# Designing a minibinder for NADH dehydrogenase 1 beta subcomplex subunit 7

The starting design is a helical minibinder of 92 residues that rests its first and third helices against the target, NADH dehydrogenase [ubiquinone] 1 beta subcomplex subunit 7 from Sauria.

Target sequence: MGAHLARRYAGGADTEPDPLAMPTFPPDLGLPGREPRTMVATAQQLSDGRVPLAQRDFCAHHLLRLMRCRRDAFPSLWQCQHLRHQWDSCQHHDYVMRMKEFERERRLLQRQKRIREREAAVAAE

Starting binder: SEEIEEIKAELDPLWMISDILYFKIQRAKDRVKARKKAIAEGEGDEEDEEEARFDEAELALLAQYNKVAEEILKLMKKLRELAAEEEEEEEQ

The predicted pose of the binder on its target:
């Protein structure tokens, strides 16, 4: 938390990632073999399970299991608690991964800016 | 059967709200746990000890969670009663 705050104030607006436009760099840049994350649940599974659009994310397969358990385990409040924990753990991991992707984008934008500035300085000589 | 399906439909949005609140509460618990660990390792000060507790916004989330849980329990109790009545009618 503290390190992220310091980085936010040290970076300028031109090196701040845009969540709507990112990623702007190849997924394996700087890390050979890095692959983009993919959805586990298919569009058909999500539609059949009537998953709300806002919850159709990388953890939706856990939500499908949780929703099924609640329908099958009727009328029990606590029977599906382990599935909710699995869904929550996935959501937390997804949040962490998105923060790492944001920081990767910021670092690459800063690197790109430094290269442009170095090239411009050389050209002005 | 119609009443049962109506109550199940009423439960769906309550479960969604409960799951969102559950997630936020787990993040608050993670924050408090991290602060307590830091204090135990000798890195804490007086401000860190205050942060090792739920703040007012986090306590409000917990109150909302408990209120939603009470509504879910009320509807589930009604579902159990209706299901028991239908089984008795079908056996006759």
């Amino acid at each position: 938390m503290g390190a992220h705050l310091a980085r936010r104030y040290a970076g300028g607006a031109d090196t701040e990632p845009d969540p709507l436009a990112m990623p702007t760099f190849p997924p394996d840049l700087g890390l050979p073999g890095r692959e983009p994350r993919t959805m586990v649940a298919t569009a058909q599974q999500l539609s059949d399970g009537r998953v709300p659009l806002a919850q159709r994310d990388f953890c939706a397969h856990h939500l499908l299991r949780l929703m099924r358990c609640r329908r099958d385990a009727f009328p029990s409040l606590w029977q599906c608690q382990h599935l909710r924990h699995q869904w929550d753990s996935c959501q937390h991991h997804d949040y962490v991964m998105r923060m790492k992707e944001f920081e990767r984008e910021r670092r690459l934008l800063q690197r790109q800016k430094r290269i442009r500035e170095r090239e411009a300085a050389v050209a002005a000589e | 059967s119609e009443e049962i399906e109506e109550i199940k439909a009423e439960l769906d949005p309550l479960w969604m709200i409960s799951d969102i609140l559950y997630f936020k509460i787990q993040r608050a618990k993670d924050r408090v746990k991290a602060r307590k660990k830091a204090i135990a390792e000798g890195e804490g000060d007086e401000e860190d000890e205050e942060e090792a507790r739920f703040d007012e916004a986090e306590l409000a989330l917990l109150a909302q969670y408990n209120k939603v849980a009470e509504e879910i329990l009320k509807l589930m109790k009604k579902l159990r009663e209706l299901a028991a009545e239908e089984e008795e009618e079908e056996e006759q």

On binder helix 1, W15 lies against target R70 and L77, D19 forms salt bridges with target R70 and R84, and F23 meets target W87, Q91 and H92. Helix 3 covers the target loop from F74 to L77.

All structures and outcomes here are computed predictions, and none has been confirmed by experiment. Each variant makes swaps in the baseline, the best binder so far, and is compared with it. Swaps carry forward only when a variant becomes the new baseline.

## Y22A, D30Q and M76R

Problem: Would Y22A, D30Q and M76R change how the binder holds the target?

Solution: Yes, it is predicted to bind far more weakly. The variant cannot be placed reliably, so its contacts are unknown. Previously, Y22 touched target R84 and D88, D30 grazed target H92, and M76 lay along target P75, S76 and L77. Removing a ring and putting a charge beside a largely nonpolar loop could both contribute.

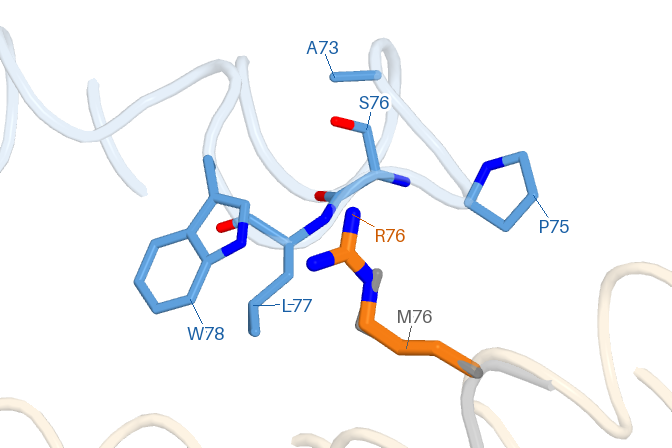
M76R is laid onto the earlier pose near target P75, S76 and L77, with the old side chain gray, the new one orange and target residues blue. The close-ups each come from a single predicted structure, whose polar contacts are dashed; some don't hold up in repeat predictions, and the text doesn't count them.

## Q26K, R27E and L79F

Problem: How is binding affected by Q26K, R27E and L79F?

Solution: Hardly at all, in the prediction. E27 loses the arginine's links to target D88 and H92, but K26 forms its own salt bridge with that aspartate. F79 reaches target P75 as well as F74. The pose shifts, and gains may offset losses.

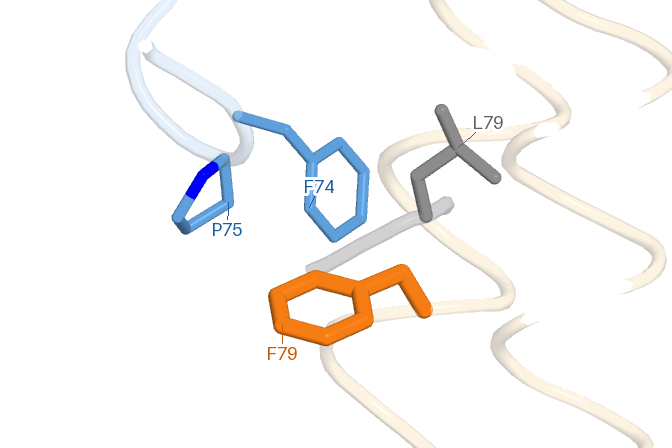
L79F is shown beside target F74 and P75.

## A83F

Problem: Is A83F expected to increase affinity?

Solution: No, a large decrease is expected. The alanine on helix 3 had no steady partner, whereas the new ring meets target F74. Binder L73 meanwhile loses target L77, but these small changes do not explain so large a drop.

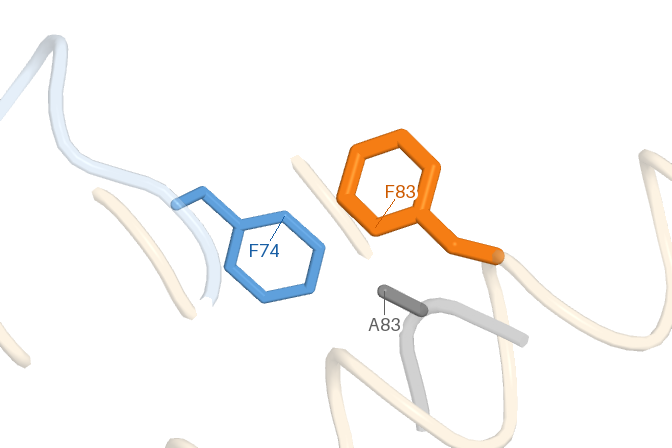
A83F is shown with target F74.

## Y22T, F23R and Q26R

Problem: Do Y22T, F23R and Q26R help, hurt or make no difference?

Solution: They hurt predicted binding badly, and no dependable pose emerges. The original residues covered the target helix from R84 to H92. Replacing two neighboring rings with polar side chains probably strips away useful packing, though no single swap can be blamed.

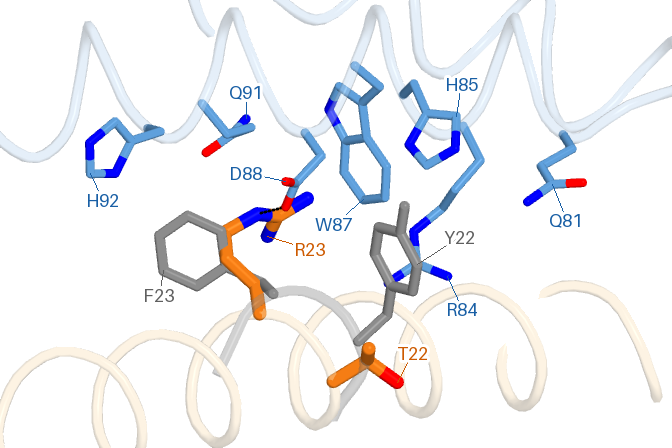
F23R and Y22T are shown with target R84, W87, D88, Q91 and H92.

## M16F, L73F and A83F

Problem: Would the binder bind any differently with M16F, L73F and A83F?

Solution: No, modelled binding is about the same, although the pose is different. F16 loses the methionine's contacts with target P52 and Q55, position 73 moves from target L77 to F74 and P75, and F83 has no lasting partner. The new pose may be why A83F is tolerated here.

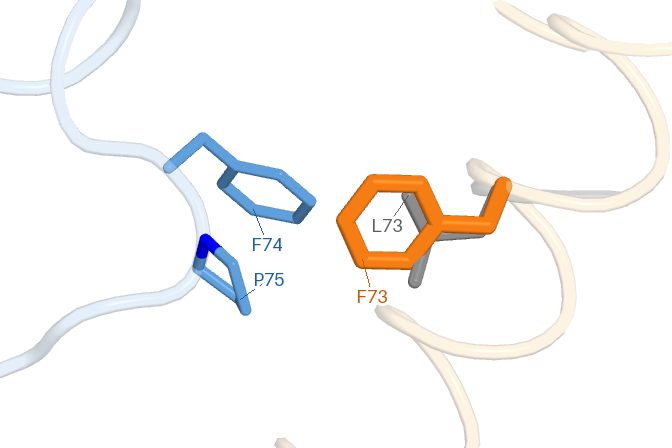
L73F is shown by target F74 and P75, with the old binder laid onto the new pose.

## F23Y

Problem: What does F23Y do to binding?

Solution: It sharply weakens predicted binding. The ring keeps target Q91 and H92 but trades W87 for D88. The added hydroxyl may fit poorly where the phenylalanine met the tryptophan. New contacts elsewhere, including a salt bridge from binder D12 to target R71, do not compensate.

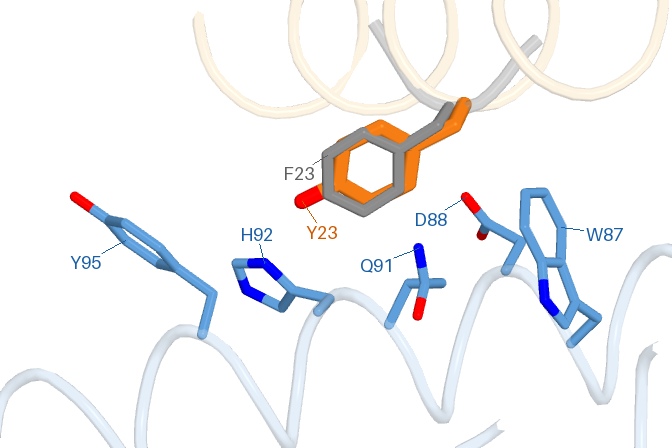
F23Y is shown among target W87, D88, Q91, H92 and Y95.

## F23V

Problem: Should F23V be expected to raise affinity?

Solution: Yes, an increase is expected, and this variant becomes the baseline. Valine keeps target W87 and Q91 and exchanges H92 for D88. As the pose shifts, binder D12, M16 and D19 gain target R71, M67 and L66 respectively, while binder S18 loses its hydrogen bond to target R84. A smaller nonpolar side chain plausibly lets helix 1 settle more snugly.

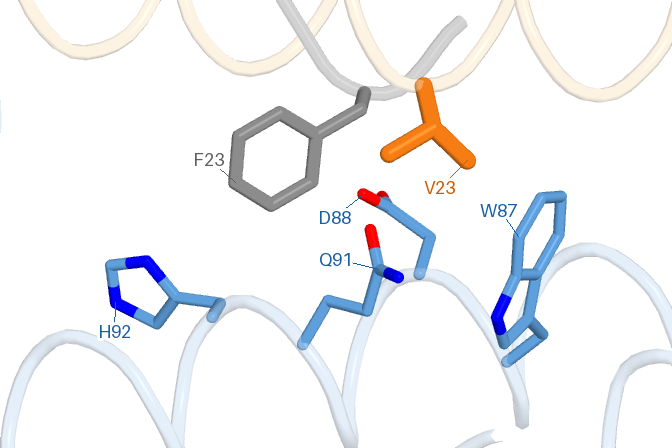
F23V is shown with target W87, D88, Q91 and H92.

## A38L

Problem: Is A38L helpful, harmful or neutral?

Solution: Neutral, as modelled. Leucine reaches target R8 from a position on helix 1 that had no regular contact. A lone touch against a flexible arginine probably adds little.

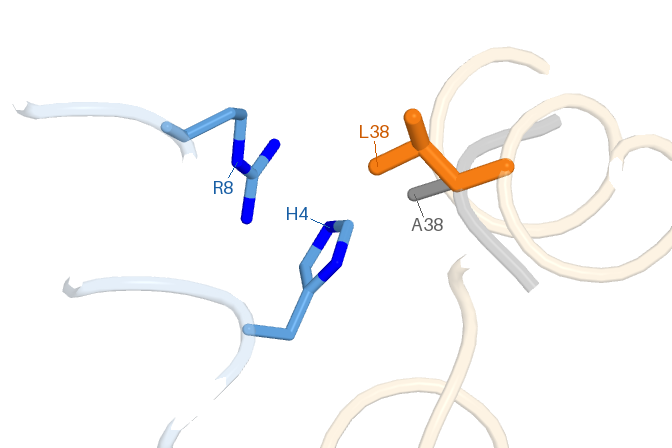
A38L is shown near target H4 and R8.

## R27L, D30N and A83P

Problem: Would R27L, D30N and A83P alter the strength of binding?

Solution: No, essentially no change is predicted. L27 gives up the salt bridge to target D88 but lies against H92 and Y95, and N30 preserves the hydrogen bond to target H92. Position 83 loses target F74, which binder I4 and L11 pick up. The salt bridge appears replaceable in this combination.

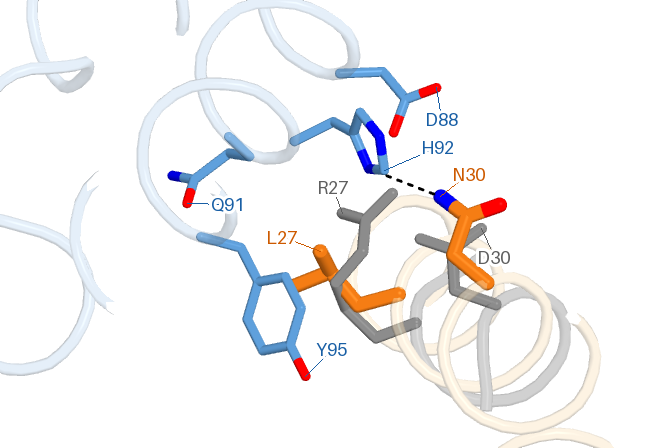
R27L and D30N are shown with target D88, Q91, H92 and Y95.

## A34Y

Problem: How does binding respond to A34Y?

Solution: Predicted binding barely moves. Tyrosine reaches target M99, which alanine did not, and binder R27 and D30 gain target Q91 and Y95 respectively. Extending the interface here seems insufficient by itself.

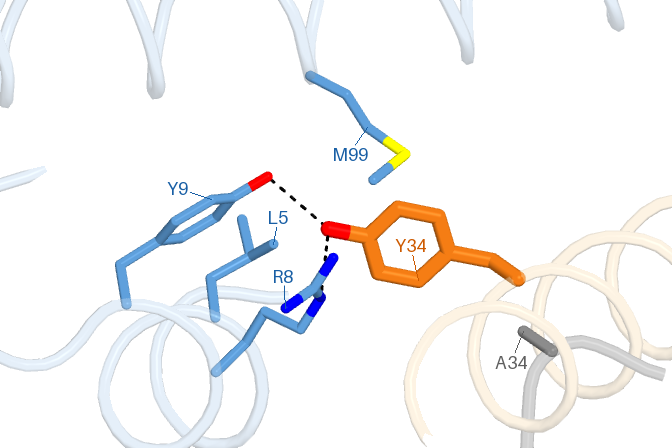
A34Y is shown with target L5, R8, Y9 and M99.

## W15M, M76L and A83E

Problem: Are W15M, M76L and A83E expected to improve affinity?

Solution: No, a decrease is expected. M15 only brushes target R70 and L77, where tryptophan sat firmly. L76 keeps target L77 but loses P75, and E83 leaves target F74. Losing the broad indole ring is a plausible cause, but all three swaps thin the contact with the loop.

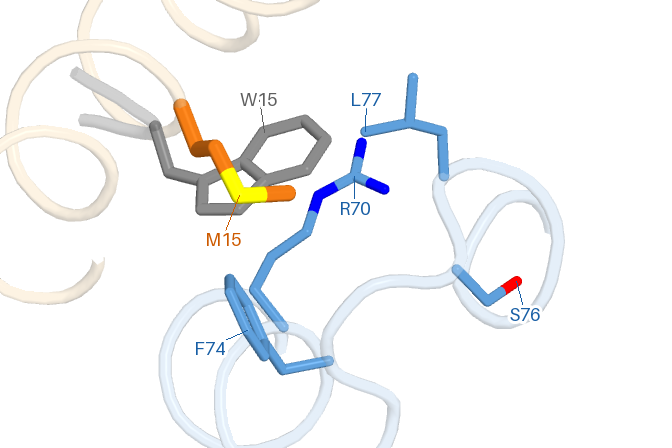
W15M is shown with target R70, F74, S76 and L77.

## W15Y, D19Y and D30T

Problem: How do W15Y, D19Y and D30T rate: helpful, harmful or neutral?

Solution: Very harmful to predicted binding. Y19 cannot make the aspartate's salt bridges with target R70 and R84. In a shifted pose, Y15 moves from target R70 and L77 to R71 and F74, and T30 bonds to target Q81 and R84 instead of H92. The lost charge may have held helix 1 in register, although its effect is not isolated.

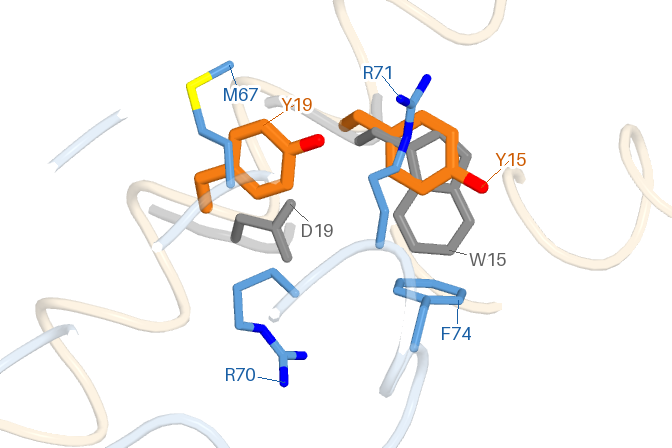
D19Y and W15Y are shown by target M67, R70, R71 and F74, with the old binder laid onto the new pose.

## I20S

Problem: Would I20S make any difference to binding?

Solution: Yes, the binder is predicted to hold more weakly. Isoleucine nestled against target P52, Q55 and W87, while serine keeps none of them. Nearby binder M16, D19 and V23 each lose a contact too, suggesting that nonpolar bulk here helps seat the middle of helix 1.

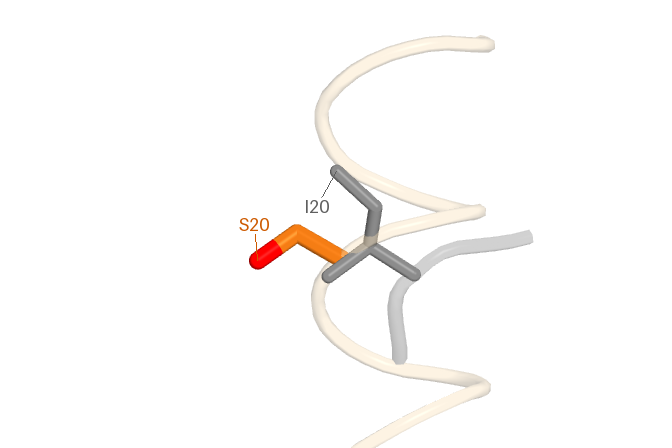
I20S is shown with the old binder laid onto the new pose and no target residue near enough to draw.

## Y22F, Q26N and E88A

Problem: How is binding affected by Y22F, Q26N and E88A?

Solution: It is much the same in the model. F22 still rests on target R84, so the tyrosine hydroxyl seems dispensable. N26 stays against target D88 and adds a hydrogen bond to it. Binder position 88 has no steady contact either way.

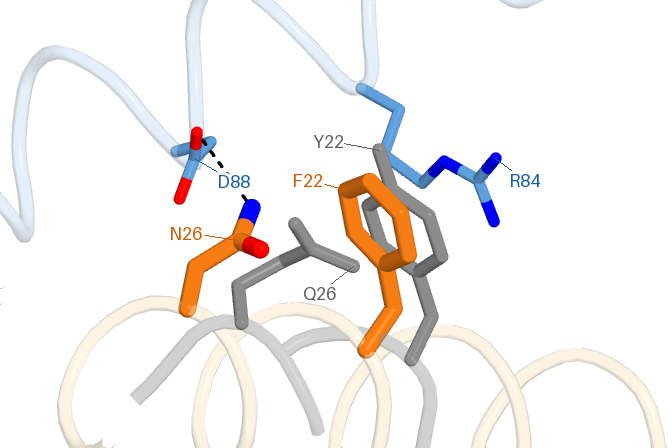
Y22F and Q26N are shown with target R84 and D88.

## D12L, M16L and A34Y

Problem: Is higher affinity expected from D12L, M16L and A34Y?

Solution: Yes, a gain is expected, and these swaps join F23V in the baseline. L12 replaces a salt bridge to target R71 with packing along R70 and R71, whose side chains have nonpolar stems. L16 keeps target P52 and M67, and the formerly unengaged position 34 meets target M99 and hydrogen bonds to E103.

The pose shifts, bringing binder L11 and W15 onto target F74 while helix 3 loses some loop contacts. Since A34Y alone was neutral, the leucines probably contribute, perhaps in concert with it.

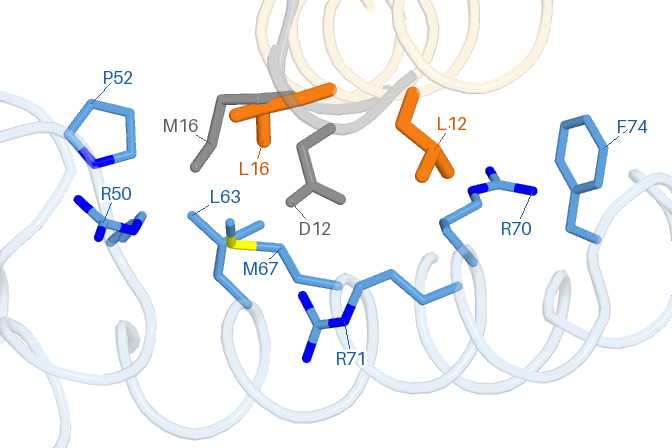
M16L and D12L are shown with target P52, M67, R70, R71 and F74.

## E50L

Problem: Does E50L help, hurt or do neither?

Solution: Neither, by the prediction. This helix 2 position has no stable target contact as glutamate or leucine. Binder Y22 and R31 gain target D88 and Y95 respectively, with no evident benefit.

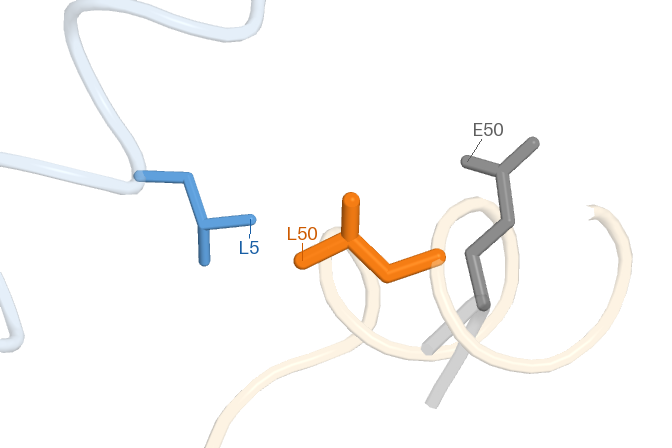
E50L is shown with target L5.

## L11V, Y22F and Y65W

Problem: Would L11V, Y22F and Y65W leave binding any different from the baseline's?

Solution: No, computed binding is essentially unchanged. V11 retains target F74, and F22 retains target R84 while adding D88. W65 loses only the tyrosine's glancing contact with target R84. These conservative swaps seem to preserve the packing that matters.

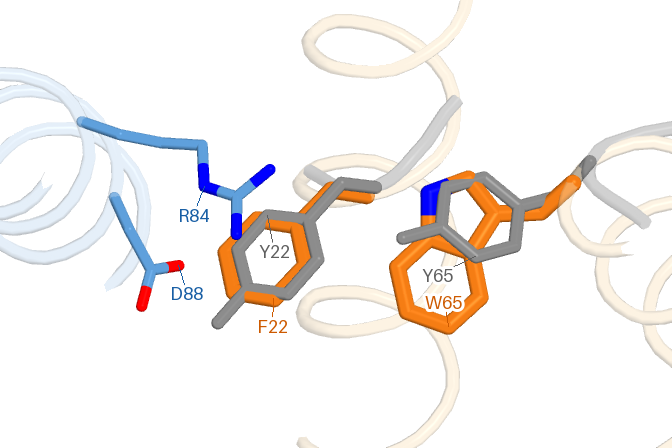
Y22F and Y65W are shown with target R84 and D88.

## S18D, E58D and E87A

Problem: What effect do S18D, E58D and E87A have on binding?

Solution: Almost none is predicted. D18 turns a faint contact with target R84 into a salt bridge, while binder positions 58 and 87 stay off the interface. Binder D19 already pairs with that arginine, which may leave little for a second acid to add.

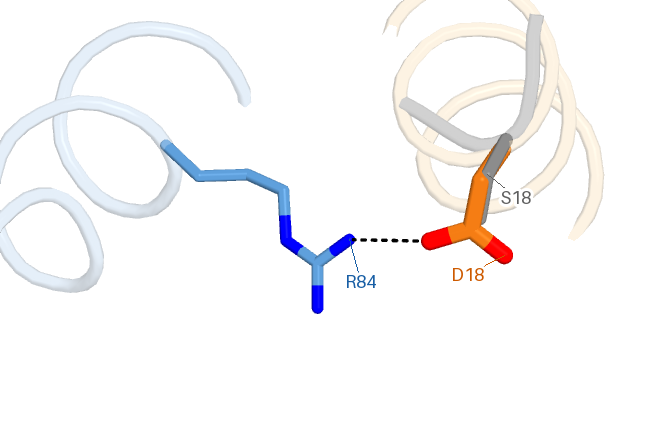
S18D is shown beside target R84.

## L11I, V23F and Y34F

Problem: Are L11I, V23F and Y34F expected to strengthen binding?

Solution: No, weaker binding is expected. I11 keeps target F74, but F23 loses target D88, and F34 stays on target M99 without the hydrogen bond to E103. Binder D19 also loses packing against target R84, and binder L79 against target P75. The result fits the earlier preference for valine at 23, though the missing hydroxyl at 34 may share the blame.

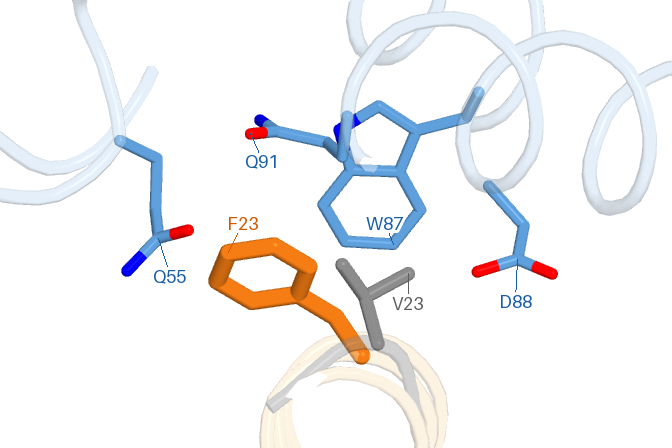
V23F is shown with target Q55, W87, D88 and Q91.

## What this target wants from a binder

The best design overall carries D12L, M16L, F23V and A34Y. It is predicted to bind better than the starting design, with a confidently modelled interface.

Final binder: SEEIEEIKAELLPLWLISDILYVKIQRAKDRVKYRKKAIAEGEGDEEDEEEARFDEAELALLAQYNKVAEEILKLMKKLRELAAEEEEEEEQ

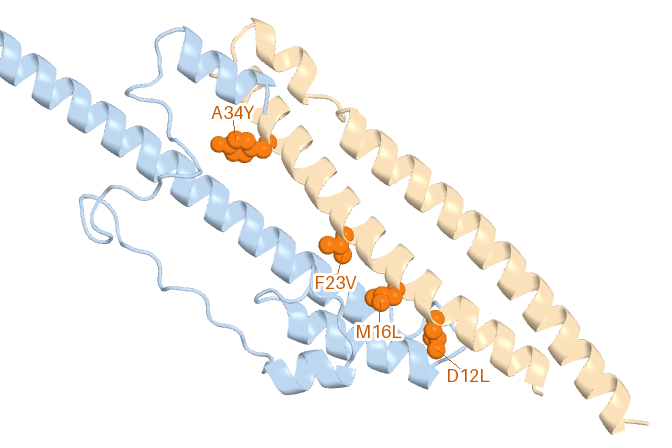
The final complex shows the target in pale blue and the binder in pale orange, with side chains that differ from the start as orange spheres.

The predictions favor an interface carried by binder helix 1. The clearest evidence, from single swaps, supports a small nonpolar residue at 23, facing target W87, and nonpolar bulk at 20. Combined swaps suggest keeping tryptophan at 15 against target R70 and the loop, aspartate at 19 between target R70 and R84, and an aromatic ring at 22. Leucines at 12 and 16 with tyrosine at 34 are favored as a set. On helix 3, nonpolar L79 covers target F74 and P75, while binder positions 11, 18, 26, 27 and 30 tolerate some variation.

The predictions disfavor aromatic rings at binder position 23, especially tyrosine, as well as serine at 20 and, in the starting design, phenylalanine alone at 83. They also argue against combinations that remove W15, D19 or the ring at 22. Extra contacts at the edges bring little predicted gain by themselves, so the fit of helix 1 comes first.